The target is a DUF3805 domain-containing protein from an Acidobacteriota bacterium, and the sequence here may be just one domain of it. The site combines a face of β-strands with a neighboring helix and loops, offering aromatic and aliphatic side chains alongside polar and charged ones. The binder is a nanobody (VHH). I number each chain sequentially, without an antibody numbering scheme.

Target: MPVLTDPMGWFTVEVPDGWNRHTEDCVTTLRSPRGIGLLYLSAARHSRGRQDSFGGADFLSRFLRSLGLEVEESEIALTPGLGCRIYTYARRTESAHWTFWSVTDDETALLMSYACSLAELGRESEEVEGIVRSARLYHSAPLH

Starting nanobody: EVQLVESGGGLVQAGGSLRLSCVASGITIRLSFLAWYRQPPGNERDWVATIDGSGTNYADSVKGRFTVSRDNAKNTLYLQMNSLEPEDTATYYCWDELTEIWGQGTLVTVSS

Computed backbone of the complex, before any changes:
């Protein structure tokens, strides 16, 4: 399974063969060749000690607020990842189903969002969940 | 408070051009599914164009004449409308799919 590597070296994910990828303004978009839904990826890393933690449900809820959503921390689920924690929130609109993730090790956070039409819900959920579960975060890139 | 505010509408002769803007506040638009819709007088809202992370898409009636774009630094969505026709007369709305918020609309009138 192909590995997508962040240009800054902050994360990797495993992406199924044939999925299209596009990067603009440090946001990467993934879409299967069937064109079912869109998976967005972006990363953040602390460069100073005074910023809010990437840990906990609070970080994901603050990200969701920046998208216009008011979400209580109690609505955010936590599962383990590969040396990291995965926070999850799902939302249904009249036309689409959205899932949001924050994958974090308290220094780096990978933010992901997935959307598909309600009619297509579930058609690629195993593949998308596989991408999310494959995420690895890197503490520092080696100096060259 | 989340708001979408359209501007740039007006009266233009057929064959002319206009650029519409939609300024977002209270949300960050760079990760959203954003769209332009239009409502001709006495009719339903029709989809015009969409921009998301995978690119842009257009209704057949505007393809080649209209271009949707965004400026993430200004949190603004644009619709460049060229080769305008009287059938393009409508109130134009921007829309954010995730929050389901509509703008207030800006009227475009294309005269013969």
């Amino acid at each position: 399974m192909p590995v997508l590597t962040d240009p800054m070296g902050w994360f990797t994910v495993e992406v199924p063969d044939g999925w299209n990828r596009h990067t603009e303004d440090c946001v990467t978009t993934l879409r299967s060749p069937r064109g079912i839904g869109l998976l967005y990826l972006s990363a953040a890393r602390h460069s100073r000690g005074r910023q809010d933690s990437f840990g906990g449900a609070d970080f994901l809820s603050r990200f969701l607020r920046s998208l216009g959503l008011e979400v209580e921390e109690s609505e955010i689920a936590l599962t383990p990842g590969l040396g990291c924690r995965i926070y999850t929130y799902a939302r249904r609109t009249e036309s689409a189903h959205w899932t949001f993730w924050s994958v974090t090790d308290d220094e780096t956070a990978l933010l992901m969002s997935y959307a598909c039409s309600l009619a297509e819900l579930g058609r690629e959920s195993e593949e998308v969940e596989g991408i999310v579960r494959s995420a690895r975060l890197y503490h520092s890139a080696p100096l060259h | 408070e989340v708001q979408l505010v359209e501007s740039g509408g007006g009266l233009v002769q057929a064959g002319g051009s206009l650029r519409l803007s939609c300024v977002a506040s209270g949300i960050t638009i760079r990760l959203s599914f954003l769209a332009w819709y239009r409502q001709p007088p006495g009719n339903e809202r029709d989809w015009v164009a969409t921009i998301d992370g995978s690119g842009t898409n257009y209704a057949d009636s505007v393809k080649g004449r209209f271009t949707v774009s965004r400026d993430n630094a200004k949190n603004t969505l644009y619709l460049q409308m060229n080769s305008l026709e009287p059938e393009d007369t409508a109130t134009y709305y921007c829309w954010d799919e995730l929050t389901e918020i509509w703008g207030q609309g800006t009227l475009v009138t294309v005269s013969s």

None of these binders has been made or assayed, so every structure and binding effect below is a prediction.

At the start, the nanobody's CDR1 lies against the target's helix at F63, S66 and L67 and reaches strand residues V27, L38 and Y40. CDR2 also meets target L38 and Y40. CDR3 contacts the target's L67–L69 stretch, its R91–S95 stretch and the aromatics W98 and F100. All mutations are in the nanobody, and each variant is compared with the baseline, meaning the best design up to that point.

The first variant is L98→F, in CDR3. The leucine nestles among target L67, L69, W98 and F100, while its backbone hydrogen-bonds to target R91. Phenylalanine ranks far worse, and the model cannot place this variant with confidence. That leaves no reliable contacts to read, though a rigid ring may simply be the wrong shape for the space leucine fills.

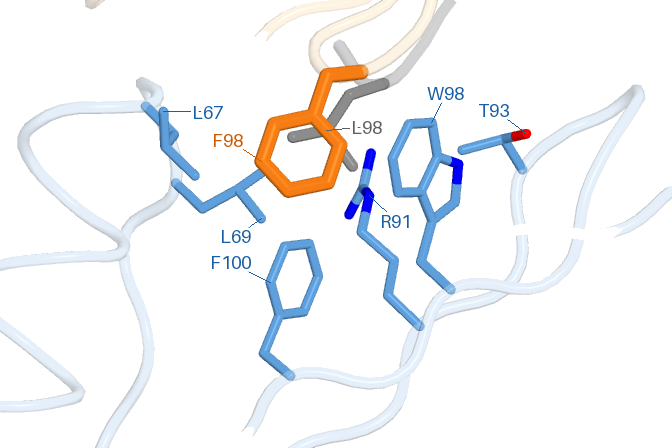
L98→F, with the old side chain in gray, the new one in orange and target L67, L69, R91, T93, W98 and F100 in blue. Only one of the repeated predictions is pictured each time, with dashes for its possible hydrogen bonds; the text goes by what most predictions agree on, which may be fewer bonds.

L31→M changes a CDR1 leucine that rests against target V27, Y40, F63 and L67. Predicted binding is essentially unchanged, so leucine stays. Methionine keeps Y40 and F63 but loses V27 and L67. Its flexible, nonpolar chain may serve well enough against the aromatics, although the contacts don't explain why the losses cost so little.

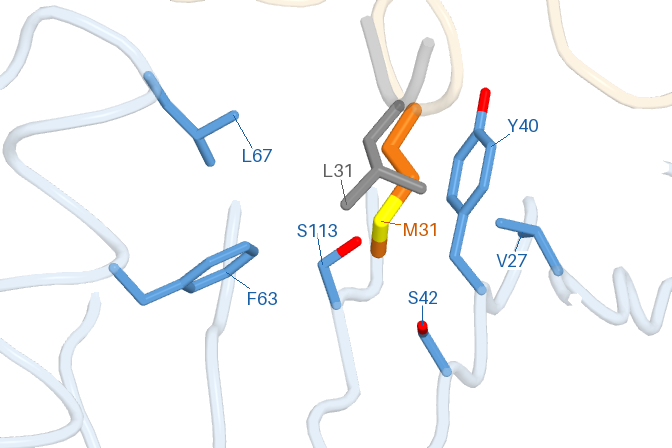
L31→M beside target V27, Y40, S42, F63, L67 and S113.

L98→V puts a shorter, β-branched residue in place of the CDR3 leucine that meets target L67, L69, W98 and F100. This is computed to be unfavorable, and no dependable pose emerges. Valine plausibly falls short of the surfaces that leucine reaches.

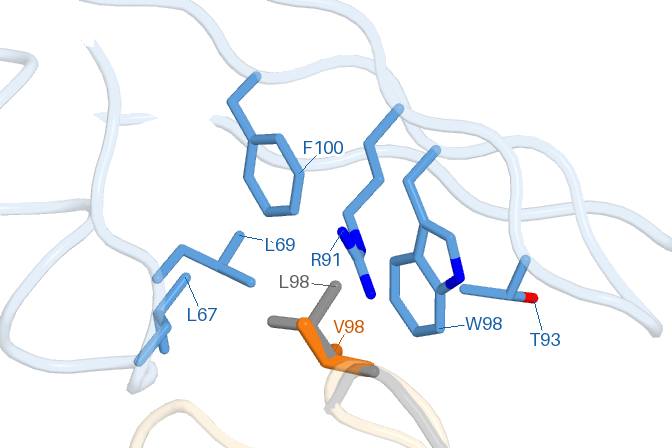
L98→V among target L67, L69, R91, T93, W98 and F100.

Next door in CDR3, E97→D shortens a glutamate that hydrogen-bonds to target T93, S95 and W98. The mutation is predicted to impair binding, and the binding geometry becomes uncertain. Aspartate has the same charge with one methylene less, so my inference is that the carboxylate needs glutamate's length to reach those partners.

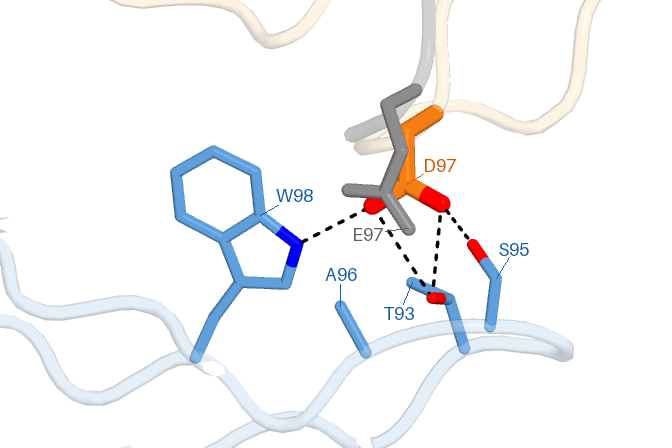
E97→D near target T93, S95, A96 and W98.

I27→H replaces a CDR1 isoleucine that leans on target L67. The variant ranks better and becomes the baseline. Histidine keeps L67 and adds target G68, and the neighboring nanobody residue T28 now touches L67 too. Glycine has no side chain to cover its backbone, so a flat, partly polar ring may suit this spot at the end of the helix.

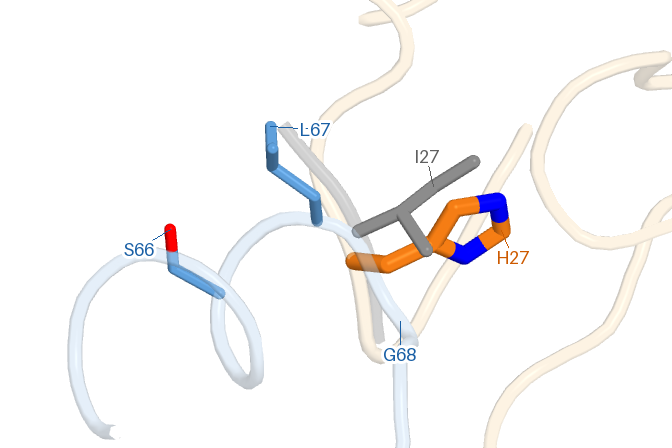
I27→H next to target S66, L67 and G68.

F33→I, also in CDR1, exchanges a ring that contacts target L38, W98 and A115 for a branched aliphatic group. It is predicted to improve binding, so I33 joins H27 in the baseline. Of those target residues, isoleucine touches only W98. The contacts alone don't account for the gain, but a smaller side chain may let the surrounding interface settle more comfortably.

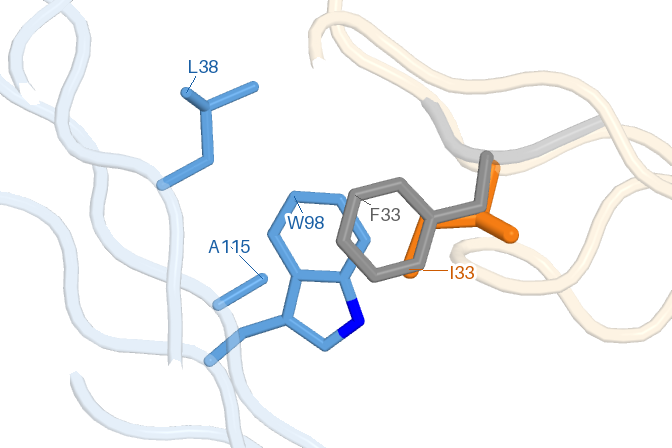
F33→I with target L38, W98 and A115.

In CDR2, S54→G removes a serine side chain from a position that both hydrogen-bonds to target R31 and rests against it. The ranking hardly moves, and serine is retained. Glycine only grazes target R31 and L38. The serine's hydrogen bond apparently adds little, perhaps because water can satisfy the arginine about as well.

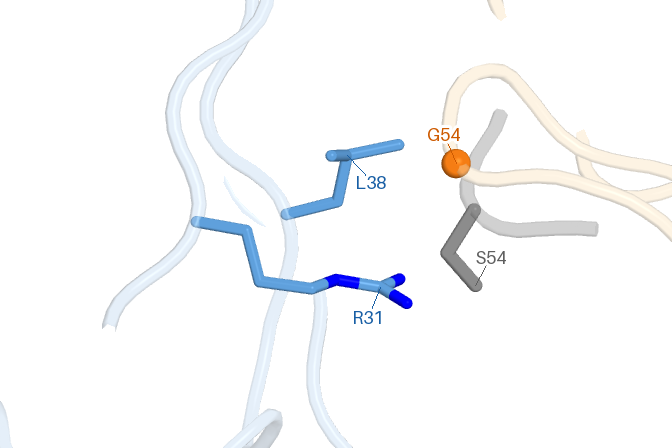
S54→G alongside target R31 and L38.

T99→F enlarges the CDR3 threonine that sits against target G68. The computed effect is strongly unfavorable, and the variant has no trustworthy placement on the target. One possibility is that a large, rigid ring cannot fit so close to the target's backbone without displacing CDR3.

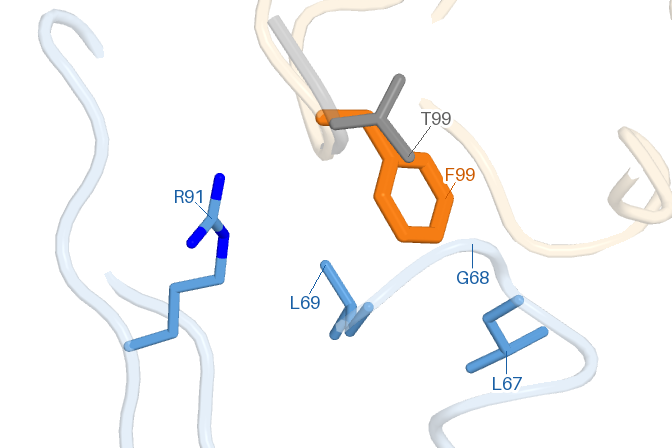
T99→F laid onto the earlier design's pose, with target L67, G68, L69 and R91.

L98→Y brings a ring and a hydroxyl to the position where leucine contacts target L67, L69, W98 and F100. Predicted binding is much impaired, and the model reaches no firm pose. Tyrosine probably shares phenylalanine's shape problem, with the added burden of a polar group in mostly nonpolar surroundings.

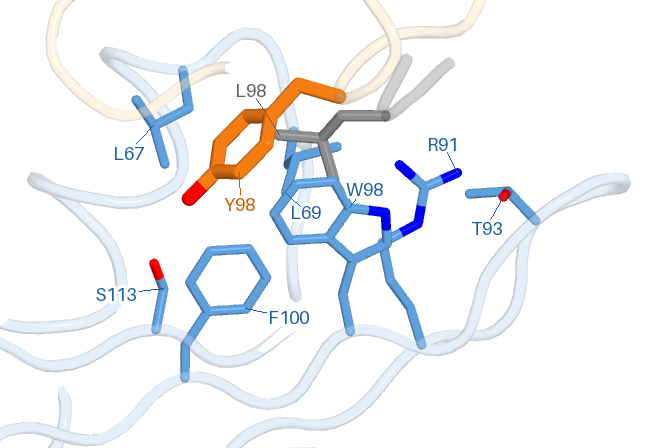
L98→Y amid target L67, L69, R91, T93, W98, F100 and S113.

I33→P substitutes proline for the CDR1 isoleucine lying against target W98. This variant ranks far below the baseline. Proline still touches W98, but over in CDR3, nanobody E97 loses its hydrogen bonds to target T93 and W98, along with its packing against T93. Proline restricts the backbone and has no amide hydrogen to donate, so it may distort the structure that holds CDR3 in position. A mutation can keep its own contact and still disturb another part of the interface.

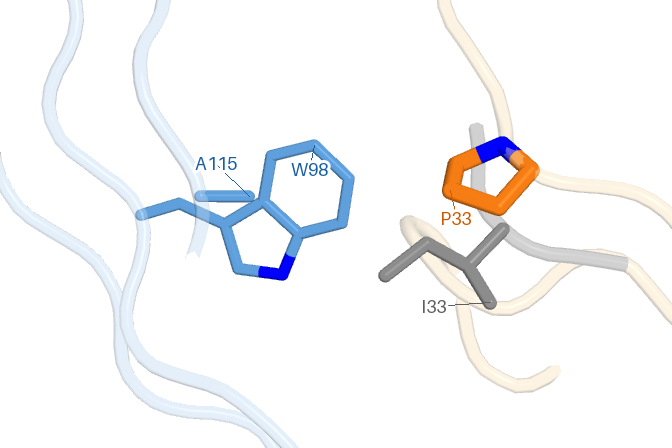
I33→P beside target W98 and A115.

T99→L swaps the threonine against target G68 for a larger aliphatic residue. The computed effect is about neutral, and threonine remains in the baseline. Leucine touches both G68 and L69 of the target, while nanobody H27 loses its contact with G68. The gain and loss may cancel, and leucine can presumably adapt to this spot in a way that phenylalanine cannot.

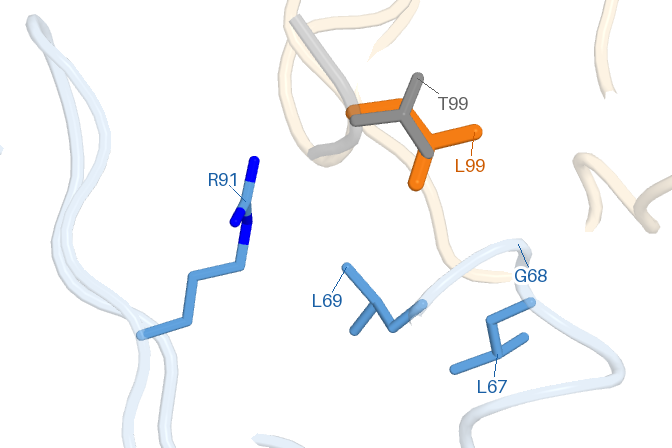
T99→L near target L67, G68, L69 and R91.

With L98→S, a small polar residue takes the place of the leucine held among target L67, L69, W98 and F100. It is predicted to impair binding severely, and where the nanobody would sit is unclear. Serine likely leaves the hydrophobic pocket unfilled while giving its hydroxyl little to bond with.

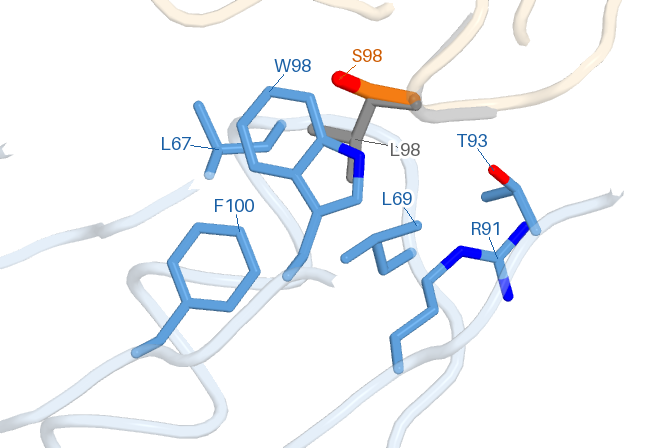
L98→S laid onto the earlier design's pose, with target L67, L69, R91, T93, W98 and F100.

L98→I keeps the size and hydrophobicity of that same leucine but moves its branch point toward the backbone. It ranks worse. Isoleucine holds on to target L69 and W98, and the backbone hydrogen bond to R91 survives, but L67 and F100 drop out of contact. Nanobody E97 also loses a hydrogen bond to the backbone of target A96. Since the two residues are isomers, this points to shape as the thing the pocket is selecting.

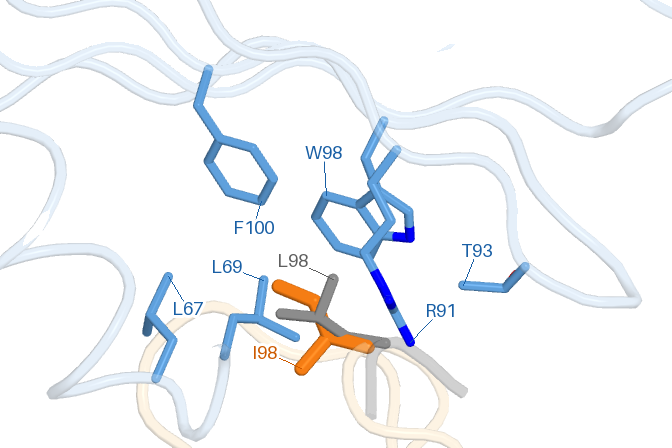
L98→I among target L67, L69, R91, T93, W98 and F100.

L98→G deletes the side chain that meets target L67, L69, W98 and F100 altogether. The result is computed to be highly unfavorable, with no convincing bound arrangement. An empty pocket and a floppier CDR3 could both contribute.

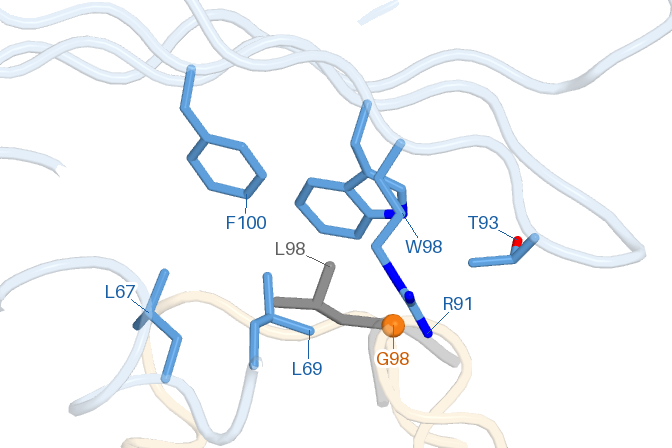
L98→G laid onto the earlier design's pose, with target L67, L69, R91, T93, W98 and F100.

L31→F returns to the CDR1 leucine, which in the current baseline touches target Y40, F63 and L67. Predicted binding improves, and F31 is carried forward with H27 and I33. The ring keeps those partners and also reaches target V27. This patch seems to have room for a broad side chain that can pack against the aromatics Y40 and F63, an opportunity that slender methionine would not exploit as fully.

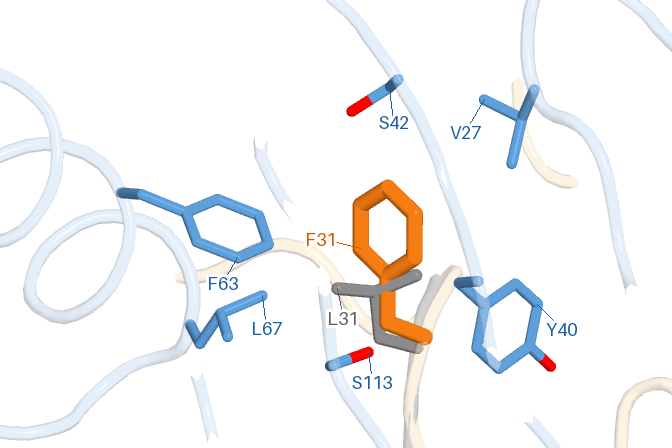
L31→F with target V27, Y40, S42, F63, L67 and S113.

L98→F is now tried on this updated baseline, where leucine still contacts target L67, L69, W98 and F100. The variant ranks much worse. This time there is a pose to inspect: the ring meets all of leucine's partners, adds packing against target R91 and keeps the backbone hydrogen bond to it, while nanobody V2 picks up target G68. These contacts don't explain the drop. The ring may fit only with strain, and touching more of the target evidently need not mean a better design.

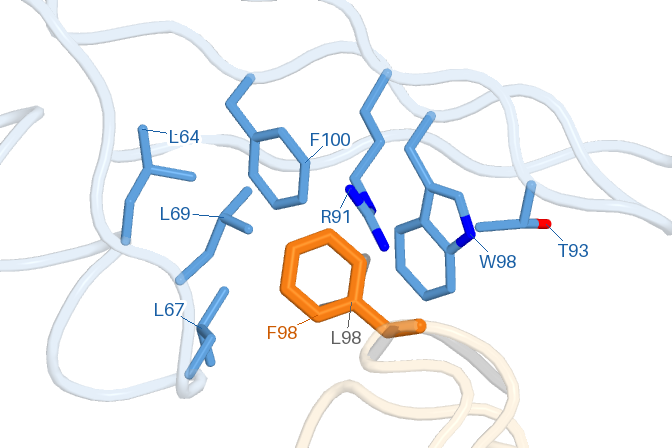
L98→F on the updated baseline, surrounded by target L64, L67, L69, R91, T93, W98 and F100.

The best design overall is the starting nanobody with I27→H + L31→F + F33→I, all in CDR1. It ranks far better than the start, and its interface is predicted with confidence.

Final nanobody: EVQLVESGGGLVQAGGSLRLSCVASGHTIRFSILAWYRQPPGNERDWVATIDGSGTNYADSVKGRFTVSRDNAKNTLYLQMNSLEPEDTATYYCWDELTEIWGQGTLVTVSS

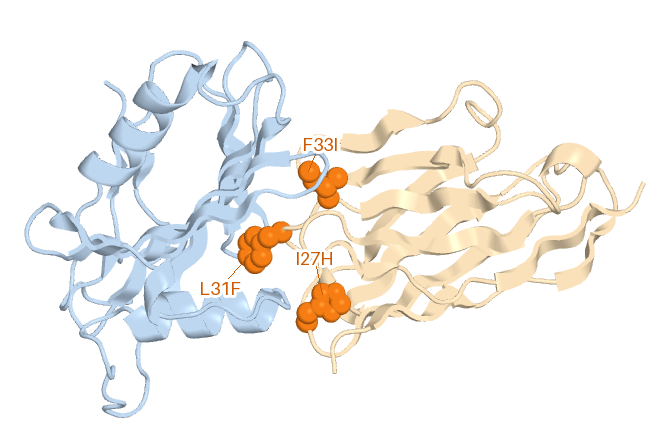
The whole final complex, with the target in pale blue, the nanobody in pale orange and the side chains that differ from the start as orange spheres.

For this target, the predictions favor a CDR3 anchored by leucine at nanobody position 98, in the pocket formed by target L67, L69, W98 and F100. Every replacement tried there ranks worse, whether aromatic, β-branched, polar or glycine. Beside it, they favor glutamate over aspartate at position 97, likely for its reach to target T93, S95 and W98. Position 99 accepts threonine or leucine against target G68, but phenylalanine is one to avoid.

In CDR1, the predictions favor histidine at 27 against target L67 and G68, an aromatic ring at 31 against V27, Y40, F63 and L67, and isoleucine at 33 against W98. Proline at 33 is strongly disfavored. Serine and glycine fare about equally at CDR2 position 54.

The modelled interface also includes backbone hydrogen bonds from nanobody T28 to target S66 and from nanobody G53 to target Y40, plus salt bridges from nanobody R30 to target D25 and from nanobody E100 to target R91. Those nanobody positions are never mutated here, so their importance is untested. Across the positions that are varied, the predictions favor matching each side chain's shape to its patch of the target over simply adding bulk or contacts.